# Substitutions in an antibody Fv directed at a bacterial manganese transport regulator

This site on the bacterial manganese transport regulator poses a problem of mixed chemistry. Its largely helical surface sets leucines among lysines, arginines and glutamates, so a binder must cover nonpolar atoms while leaving charges paired or solvated. All structures and binding effects here are computed, not measured, and reflect how a structure prediction model judges each interface.

Target: MTPSKENYLKVLLELSGGKEVHSSDVANALGVTRASVSCMMKRLRDEGYVVKEKYGAVSLTEKGLKEAANVKRRYNLLKLFFVRILGVDTATAAEDACRIEHIISPESISKIHERLNCI

Starting Fv: VH: EVQLLESGGGLVQPGGSLRLSCAASGFKFRYYQMSWVRQAPGKGLEWVSSIGLFGDETYYADSVKGRFTISRDNSKNTLYLQMNSLRAEDTAVYYCARSDWDYFDPYPAFAVWGQGTTVTVSS VL: QAVLTQPASLSASPGASASLTCTLRSGINVGLWDIYWYQQKPGSPPQYLLRYASDSDKQQGSGVPSRFSGSKDASANAGILLISGLQSEDEADYYCMIWRNSQAVFGGGTKLTVL

Predicted structure:
């Protein structure tokens, strides 16, 4: 899963709270063109992460929702690790966690989680 | 309209069992972590249990661990709490609560609450 | 050795401000934890008010007036809920909460009386 795909899935999850999500909403949230969103949405549909709804709305499949939730879990654990264990400023920790969440291994996240549970 | 409606409360003897249900409507249920929070008469709030989006991650307060089981059926938009080996101290109003997502917040608030269902454990 | 300690009651006059404290146990540094606040009126379920971690990392609950705000007092190791311009409908019980070890932990609650 590439960082770009993960960001799209995360934004879809965050925008999906009780309302329809359209490509224009995603373009606005990510600061990208509608053409870029259209291209990525086709790739995400072809790979089974999203489905096209009526009237152009988009929703996450169970596969897509699992990936979006996993990215947010990695973000949450990284931010807490930076703040509580390393003493990093909250704003800096959030920015670093957002960048690292896409590349950190499952083993490293598991170890971070274990360390957080010891404090 | 976002709604959470609890049911299944009642009077039960110590050692008995009850199953609470929470019917959800007006939102995409499968997208949210769900929780139970209880309140004993005249007392404060106590978190009981939480469940992740897919039902495979569950968390319990120490006071109920091993006796209560949280579950969800995403096809029925329903949250459950199976309560076994009930004790007098489990007497409370039980609230169903929805957790919301926040892109930069690692643990969401309990932003939507039901009206609660009353459980009384008495001889 | 409660994780979160709140005073049982607080009184304030209409139009004044009230500061509600939520003190964390020794060894849990308030500077590192998000503090959540809830309001509960008699006979009703709780309502989410706000979350505060820092001035740059906070969230107001939906429909919650801006006269409700959060802060922290590091010297007291406490989260603070400030209610300015107190109104009679602010008379309620107020609970703080943190997430710790994947569990939500509530304070004991403060009954605010507006006299």
């Amino acid at each position: 899963m590439t960082p770009s795909k993960e960001n799209y899935l995360k934004v879809l999850l965050e925008l999906s709270g009780g309302k329809e999500v359209h490509s224009s909403d995603v373009a606005n949230a990510l600061g990208v063109t509608r053409a870029s969103v259209s291209c990525m949405m086709k790739r995400l549909r072809d790979e089974g992460y999203v489905v096209k709804e009526k009237y152009g709305a988009v929703s996450l499949t169970e596969k897509g929702l699992k990936e979006a939730a996993n990215v947010k879990r990695r973000y949450n654990l990284l931010k807490l690790f930076f703040v509580r264990i390393l003493g990093v400023d909250t704003a800096t920790a959030a920015e670093d966690a957002c960048r690292i969440e896409h590349i950190i291994s499952p083993e490293s996240i598991s170890k971070i989680h274990e360390r957080l549970n010891c404090i | 309209e976002v709604q959470l409606l609890e049911s299944g409360g009642g009077l039960v003897q110590p050692g008995g069992s009850l199953r609470l249900s929470c019917a959800a409507s007006g939102f995409k249920f499968r997208y949210y972590q769900m929780s139970w929070v209880r309140q004993a008469p005249g007392k404060g709030l106590e978190w009981v249990s939480s469940i992740g989006l897919f039902g495979d991650e569950t968390y319990y307060a120490d006071s109920v661990k091993g006796r209560f089981t949280i579950s969800r059926d995403n096809s029925k938009n329903t949250l459950y709490l199976q309560m076994n080996s009930l004790r007098a101290e489990d007497t409370a109003v039980y609230y169903c609560a929805r957790s919301d997502w926040d892109y930069f917040d690692p643990y969401p608030a309990f932003a939507v609450w039901g009206q609660g269902t009353t459980v009384t454990v008495s001889s | 050795q409660a994780v979160l300690t709140q005073p049982a009651s607080l009184s304030a006059s209409p139009g004044a401000s009230a500061s509600l404290t939520c003190t964390l146990r020794s060894g849990i540094n308030v500077g590192l934890w998000d503090i959540y606040w809830y309001q509960q009126k008699p006979g009703s379920p709780p309502q989410y008010l706000l979350r505060y971690a820092s001035d740059s990392d906070k969230q107001q609950g939906s429909g919650v007036p801006s006269r409700f705000s959060g802060s922290k007092d590091a010297s007291a190791n406490a989260g603070i809920l400030l209610i300015s311009g107190l109104q009679s409908e602010d008379e309620a019980d107020y609970y703080c909460m943190i997430w710790r070890n994947s569990q939500a932990v509530f304070g004991g609650g403060t009954k605010l009386t507006v006299l």

The prefixes H: and L: mark the binder's heavy and light chains, and unprefixed residues belong to the target. Numbering is sequential along each chain.

1. H:F54D replaces a CDR-H2 phenylalanine that rests against Leu65 and Lys66. With this substitution, the Fv is predicted to bind less strongly. The aspartate only grazes Glu62 and Lys66, probably because a short carboxylate cannot cover the nonpolar surface that the ring does. The starting Fv remains the running best.

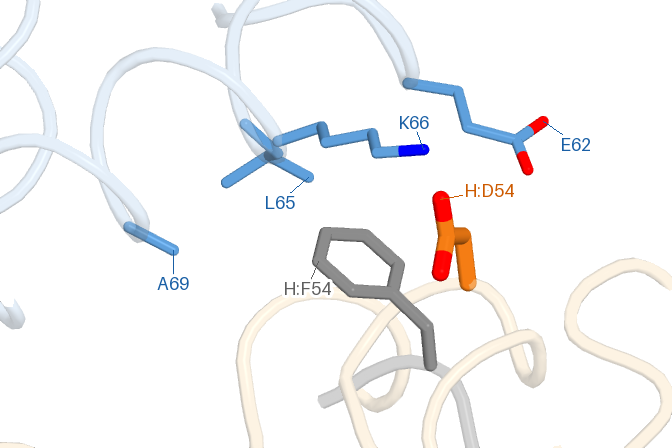
H:F54D is shown near Glu62, Leu65 and Lys66, with the old side chain gray, the new one orange and target residues blue. Only one of the repeated predictions is pictured each time, with dashes for its possible hydrogen bonds; the discussion ignores those that don't recur across predictions.

2. H:Y31R/Y32T alters CDR-H1, where H:Tyr31 lies against Leu13, Ser16, Leu60 and Leu65 and hydrogen-bonds to the Leu60 backbone, while H:Tyr32 brushes Gly17 and Gly18. Predicted affinity worsens sharply, and the mutant is dropped. It cannot be placed on the target reliably, so its contacts are unknown. Loss of the more engaged H:Tyr31 is a plausible cause, but the two effects are not separated.

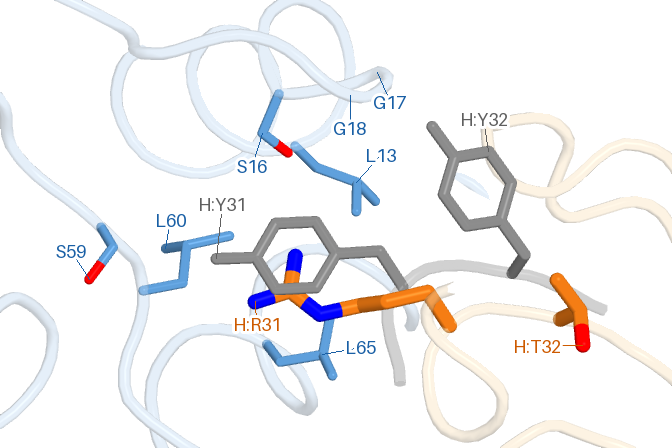
H:Y31R/Y32T is shown with Leu13, Ser16, Gly17, Gly18, Leu60 and Leu65.

3. H:D105Y changes a CDR-H3 aspartate in marginal contact with Asn76. The substitution seems to help modelled binding, and this mutant becomes the running best. The tyrosine meets Arg73, and its backbone hydrogen-bonds to Asn76. A ring likely offers the long arginine side chain a broader surface than aspartate can.

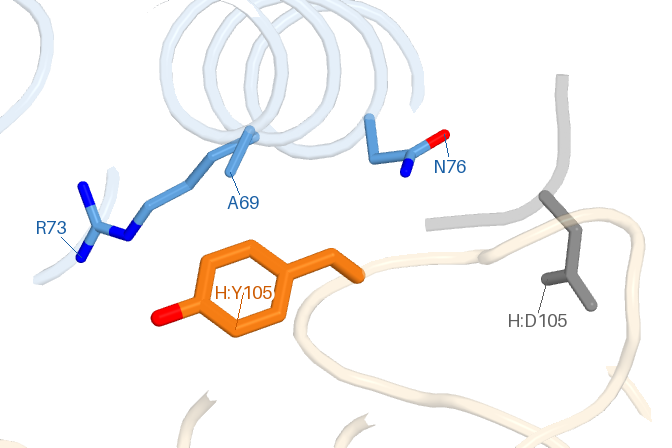
H:D105Y is shown with Ala69, Arg73 and Asn76, the old binder superposed on the new pose.

4. H:T58I replaces a CDR-H2 threonine that has no persistent target contact. It makes for an essentially unchanged binder in the prediction and is not kept. The isoleucine also stays clear of the target, which may explain the result, although H:Arg30 gains a salt bridge to Glu62 and contact with Leu65.

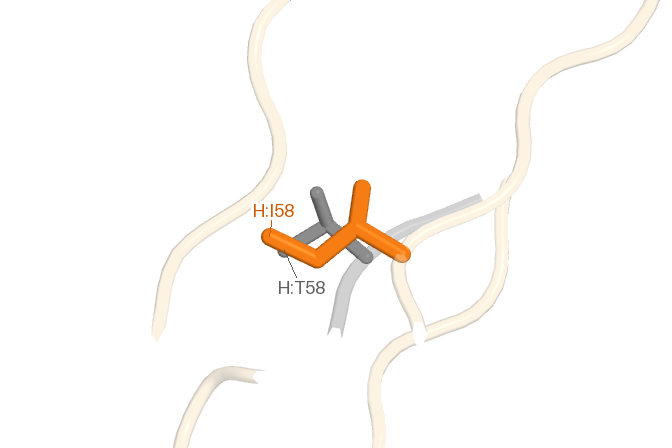
H:T58I is shown, with no target residue near enough to draw.

5. L:W33Y exchanges a CDR-L1 tryptophan that contacts Arg84 and Ile119. So modified, the Fv is expected to bind about as strongly, and the tryptophan stays. The tyrosine touches Ile119 and hydrogen-bonds to its backbone. Among other shifts, L:Asp34 gains a salt bridge to Arg84 while L:Asp57 loses one to Lys79, so gains and losses may cancel.

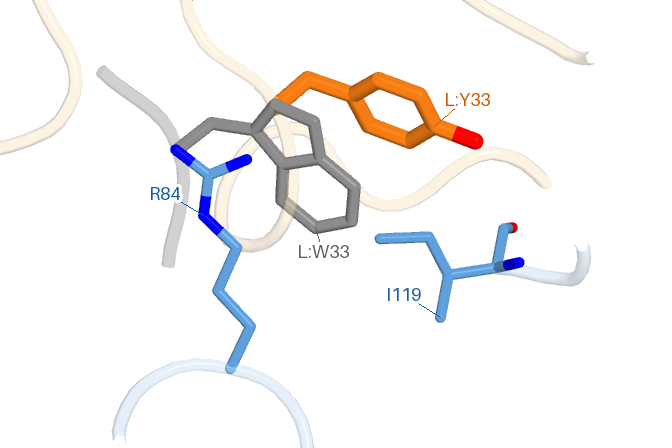
L:W33Y is shown with Arg84 and Ile119.

6. H:T58I/W101Y changes the noncontacting H:Thr58 and a CDR-H3 tryptophan lying against Gly17. Computed affinity is roughly maintained, and neither substitution is carried forward from this mutant. H:Ile58 stays off the target, H:Tyr101 reaches Glu14 and Gly17, and H:Arg30 pairs with Glu62. The smaller ring appears to be an adequate stand-in for the indole.

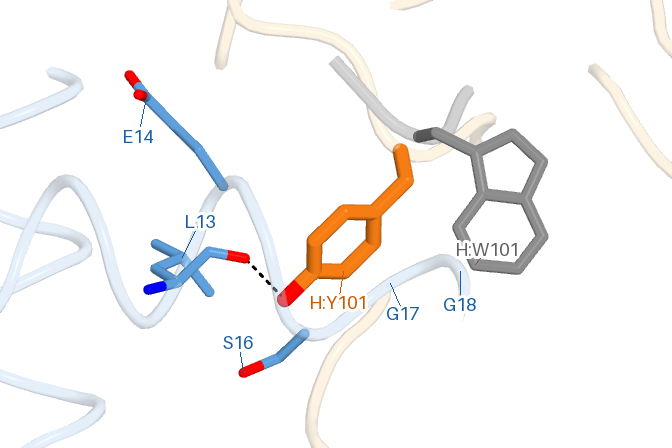
H:W101Y is shown with Leu13, Glu14, Ser16, Gly17 and Gly18.

7. H:F54R removes the ring that, in the running best, covers Glu62, Leu65 and Lys66. This seems to hurt predicted binding and is not adopted. Arginine retains only Lys66, although H:Tyr32 gains a hydrogen bond to the Gly17 backbone. Replacements of either charge lose Leu65, suggesting that nonpolar coverage matters more here than charge.

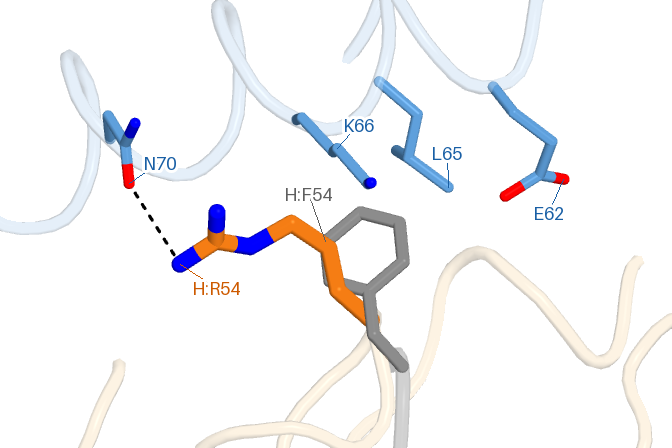
H:F54R is shown with Glu62, Leu65, Lys66 and Asn70.

8. H:F104Y/Y105D alters CDR-H3 neighbors: H:Phe104 contacts Asn76, while H:Tyr105 contacts Arg73 and bonds through its backbone to Asn76. The pair makes for a worse predicted binder and is set aside. H:Tyr104 meets Ala69 and Arg73, and H:Asp105 touches Asn76 without the hydrogen bond. H:Tyr31 also loses Leu65, and L:Arg100 its bond to Ile119. Given mutant 3, the return to aspartate is the likelier cause.

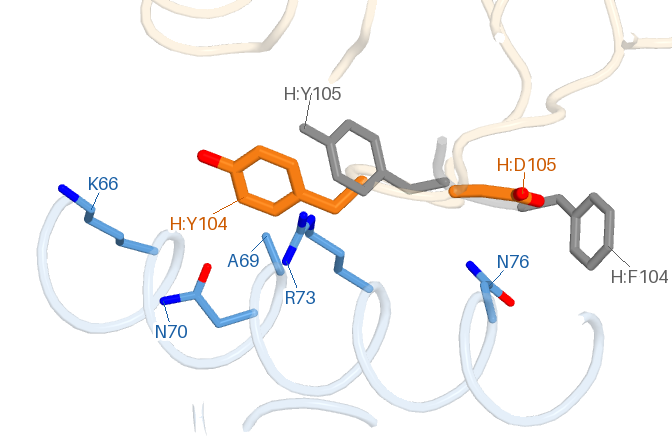
H:F104Y/Y105D is shown with Ala69, Arg73 and Asn76, the old binder superposed on the new pose.

9. H:S99D/W101Y replaces a CDR-H3 serine without lasting target contact and the tryptophan beside Gly17. With both substitutions, the Fv is predicted to bind more strongly, and it becomes the running best. H:Asp99 does not engage the target and H:Tyr101 only skims Gly17, but H:Tyr105 now also reaches Ala69 and Lys72. The benefit may come indirectly from loop shape. Mutant 6 hints that the aspartate matters, though it is not tested alone.

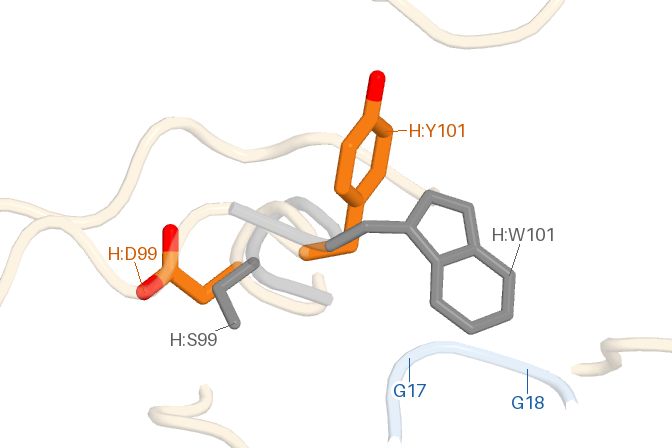
H:S99D/W101Y is shown with Gly17 and Gly18.

10. H:T58I is made in the new running best, where the threonine still lies off the interface. Predicted affinity worsens, and threonine is retained. The isoleucine makes no stable contact. Elsewhere, new contacts include H:Glu57 with Arg73 and H:Tyr59 with His113, while H:Tyr103 loses Glu14 and H:Tyr105 loses Ala69 and Lys72. Local contacts do not explain the difference from mutant 4, though the altered CDR-H3 fit may be more easily disturbed.

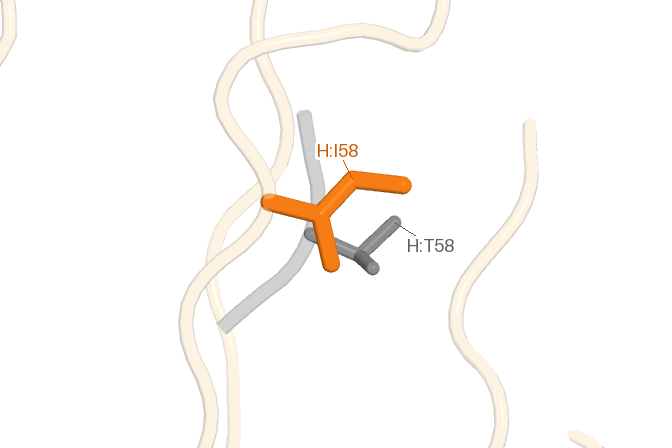
H:T58I is shown, with the target too distant to appear.

11. H:Y105D/L:R100H changes both chains. H:Tyr105 sits against Leu13, Ala69, Lys72 and Arg73 with its backbone bonded to Asn76, and L:Arg100 in CDR-L3 hydrogen-bonds to the Ile119 backbone. The pair seems to hurt modelled binding severely and is discarded. H:Asp105 contacts only Asn76, L:His100 scarcely reaches Ile119, and H:Tyr31 loses Leu60. Losing the ring probably contributes, in line with mutants 3 and 8, but the light-chain share is unresolved.

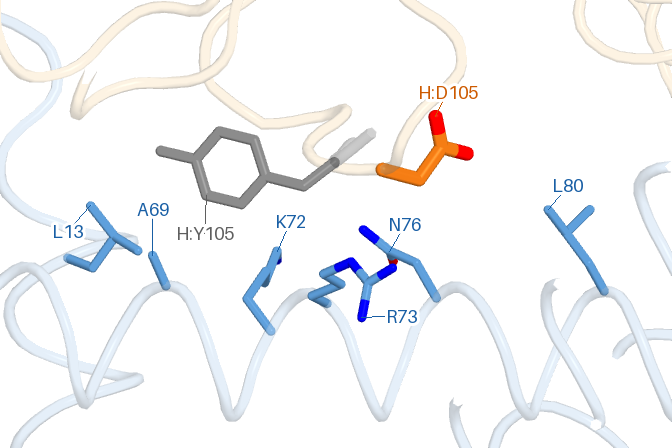
H:Y105D is shown with Leu13, Ala69, Lys72, Arg73 and Asn76.

12. H:Y31A/L:N101T replaces the tyrosine set among Leu13, Ser16, Leu60 and Leu65, and a CDR-L3 asparagine that brushes Leu116 through Ile119. This makes for a far worse predicted binder, and the running best stands. The alanine keeps only slight contact with Leu65, the threonine remains peripheral, and H:Tyr103 loses its hold on Glu14 and Asn76. Uncovering the leucines is the likeliest explanation, although neither substitution is isolated.

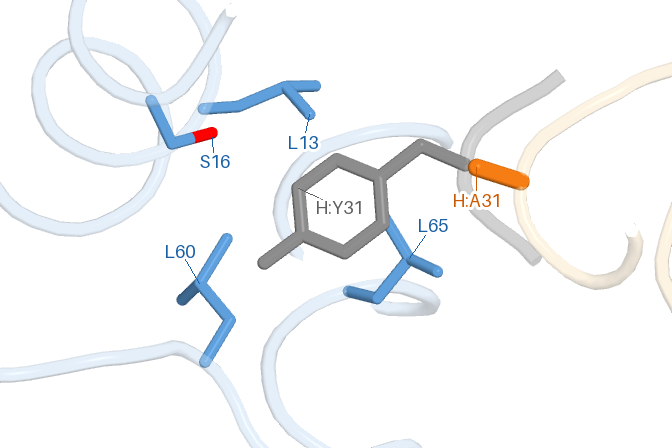
H:Y31A is shown with Leu13, Ser16, Leu60 and Leu65.

13. H:Y107H changes a CDR-H3 tyrosine that lies across Leu77 and Leu80. With histidine here, the Fv is expected to bind much less strongly, so tyrosine stays. Histidine retains only Leu80. H:Tyr103 and H:Phe104 lose interactions with Asn76, and H:Tyr105 loses Ala69. The smaller, more polar ring probably suits the leucines poorly and braces the loop less well.

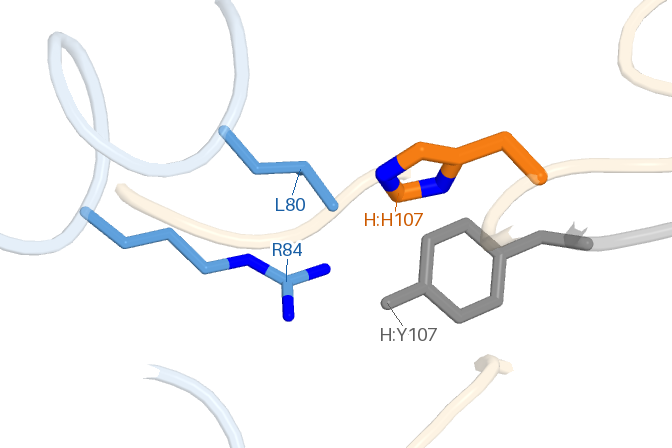
H:Y107H is shown with Leu80 and Arg84, the old binder superposed on the new pose.

14. H:Y31T/L53E replaces the tyrosine contacting Leu13, Ser16, Leu60 and Leu65, together with a CDR-H2 leucine that also meets Leu65. Computed affinity falls steeply, and the mutant is not kept. No dependable bound arrangement emerges. Shrinking one side chain and charging the other plausibly both disfavor this nonpolar patch.

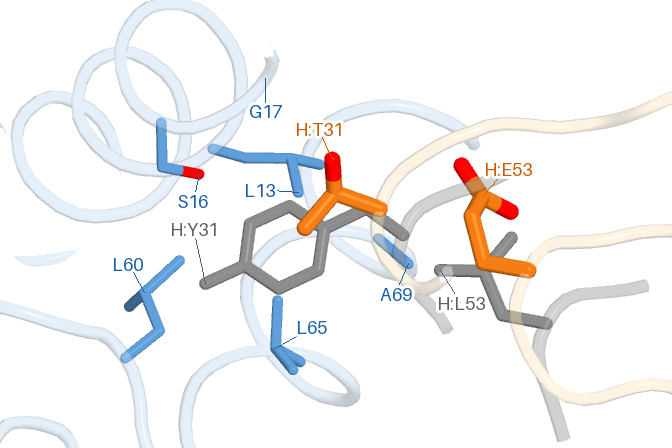
H:Y31T/L53E is shown with Leu13, Ser16, Leu60, Leu65 and Ala69.

15. H:F104Y/Y105F adds a hydroxyl to the ring touching Asn76 and Leu80, and removes one from the ring against Leu13, Ala69, Lys72 and Arg73. The exchange seems to help predicted binding and is carried forward. H:Tyr104 retains Asn76, while H:Phe105 keeps the tyrosine's partners and its backbone bond to Asn76. These contacts do not explain the gain. Phenylalanine may be easier to bury at H:105, but neither substitution can be credited alone.

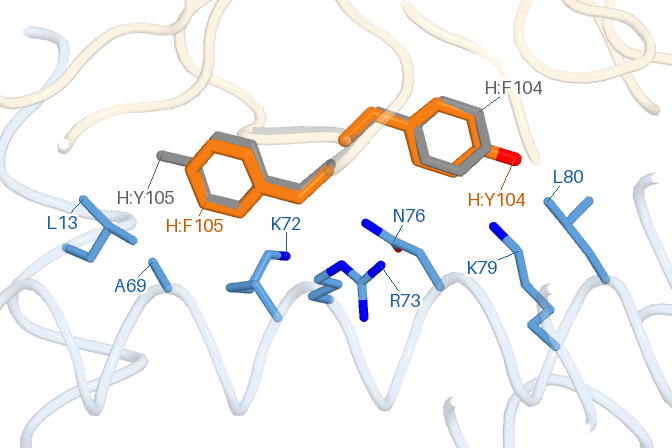
H:F104Y/Y105F is shown with Leu13, Ala69, Lys72, Arg73, Asn76 and Leu80.

Mutant 15 is the overall best. It differs from the starting Fv by H:S99D/W101Y/F104Y/D105F, all in CDR-H3, and is predicted to bind far more strongly, with a confidently modelled interface.

Final Fv: VH: EVQLLESGGGLVQPGGSLRLSCAASGFKFRYYQMSWVRQAPGKGLEWVSSIGLFGDETYYADSVKGRFTISRDNSKNTLYLQMNSLRAEDTAVYYCARDDYDYYFPYPAFAVWGQGTTVTVSS VL: QAVLTQPASLSASPGASASLTCTLRSGINVGLWDIYWYQQKPGSPPQYLLRYASDSDKQQGSGVPSRFSGSKDASANAGILLISGLQSEDEADYYCMIWRNSQAVFGGGTKLTVL

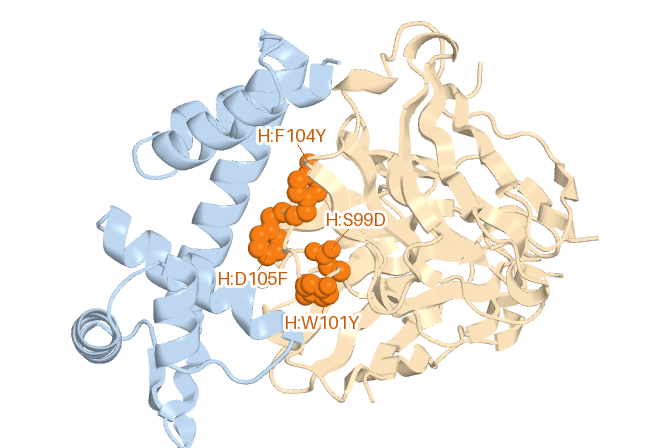
The final complex is shown with the target pale blue, the binder pale orange and side chains that differ from the start as orange spheres.

Against this target, the predictions favor aromatic coverage of the leucines and the neighboring lysine and arginine side chains. The best-supported choices are tyrosine at H:31 over Leu13, Leu60 and Leu65, phenylalanine at H:54 over Leu65 and Lys66, and tyrosine at H:107 over Leu77 and Leu80. They also favor an aromatic ring at H:105 against Leu13, Ala69, Lys72 and Arg73, best as phenylalanine beside H:Tyr104. H:Asp99 and H:Tyr101 are favored as a pair despite little direct contact.

Polar interactions surround these rings in the final model, though none is tested in isolation. They include CDR-H3 backbone bonds to Asn76, salt bridges from H:Glu57 to Arg73 and from L:Asp57 to Lys79, and the bond from L:Arg100 to the Ile119 backbone. Position L:33 tolerates tryptophan or tyrosine. The predictions disfavor either charge at H:54, aspartate at H:105, histidine at H:107 and every tested combination that removes H:Tyr31, while isoleucine at H:58 is neutral at best.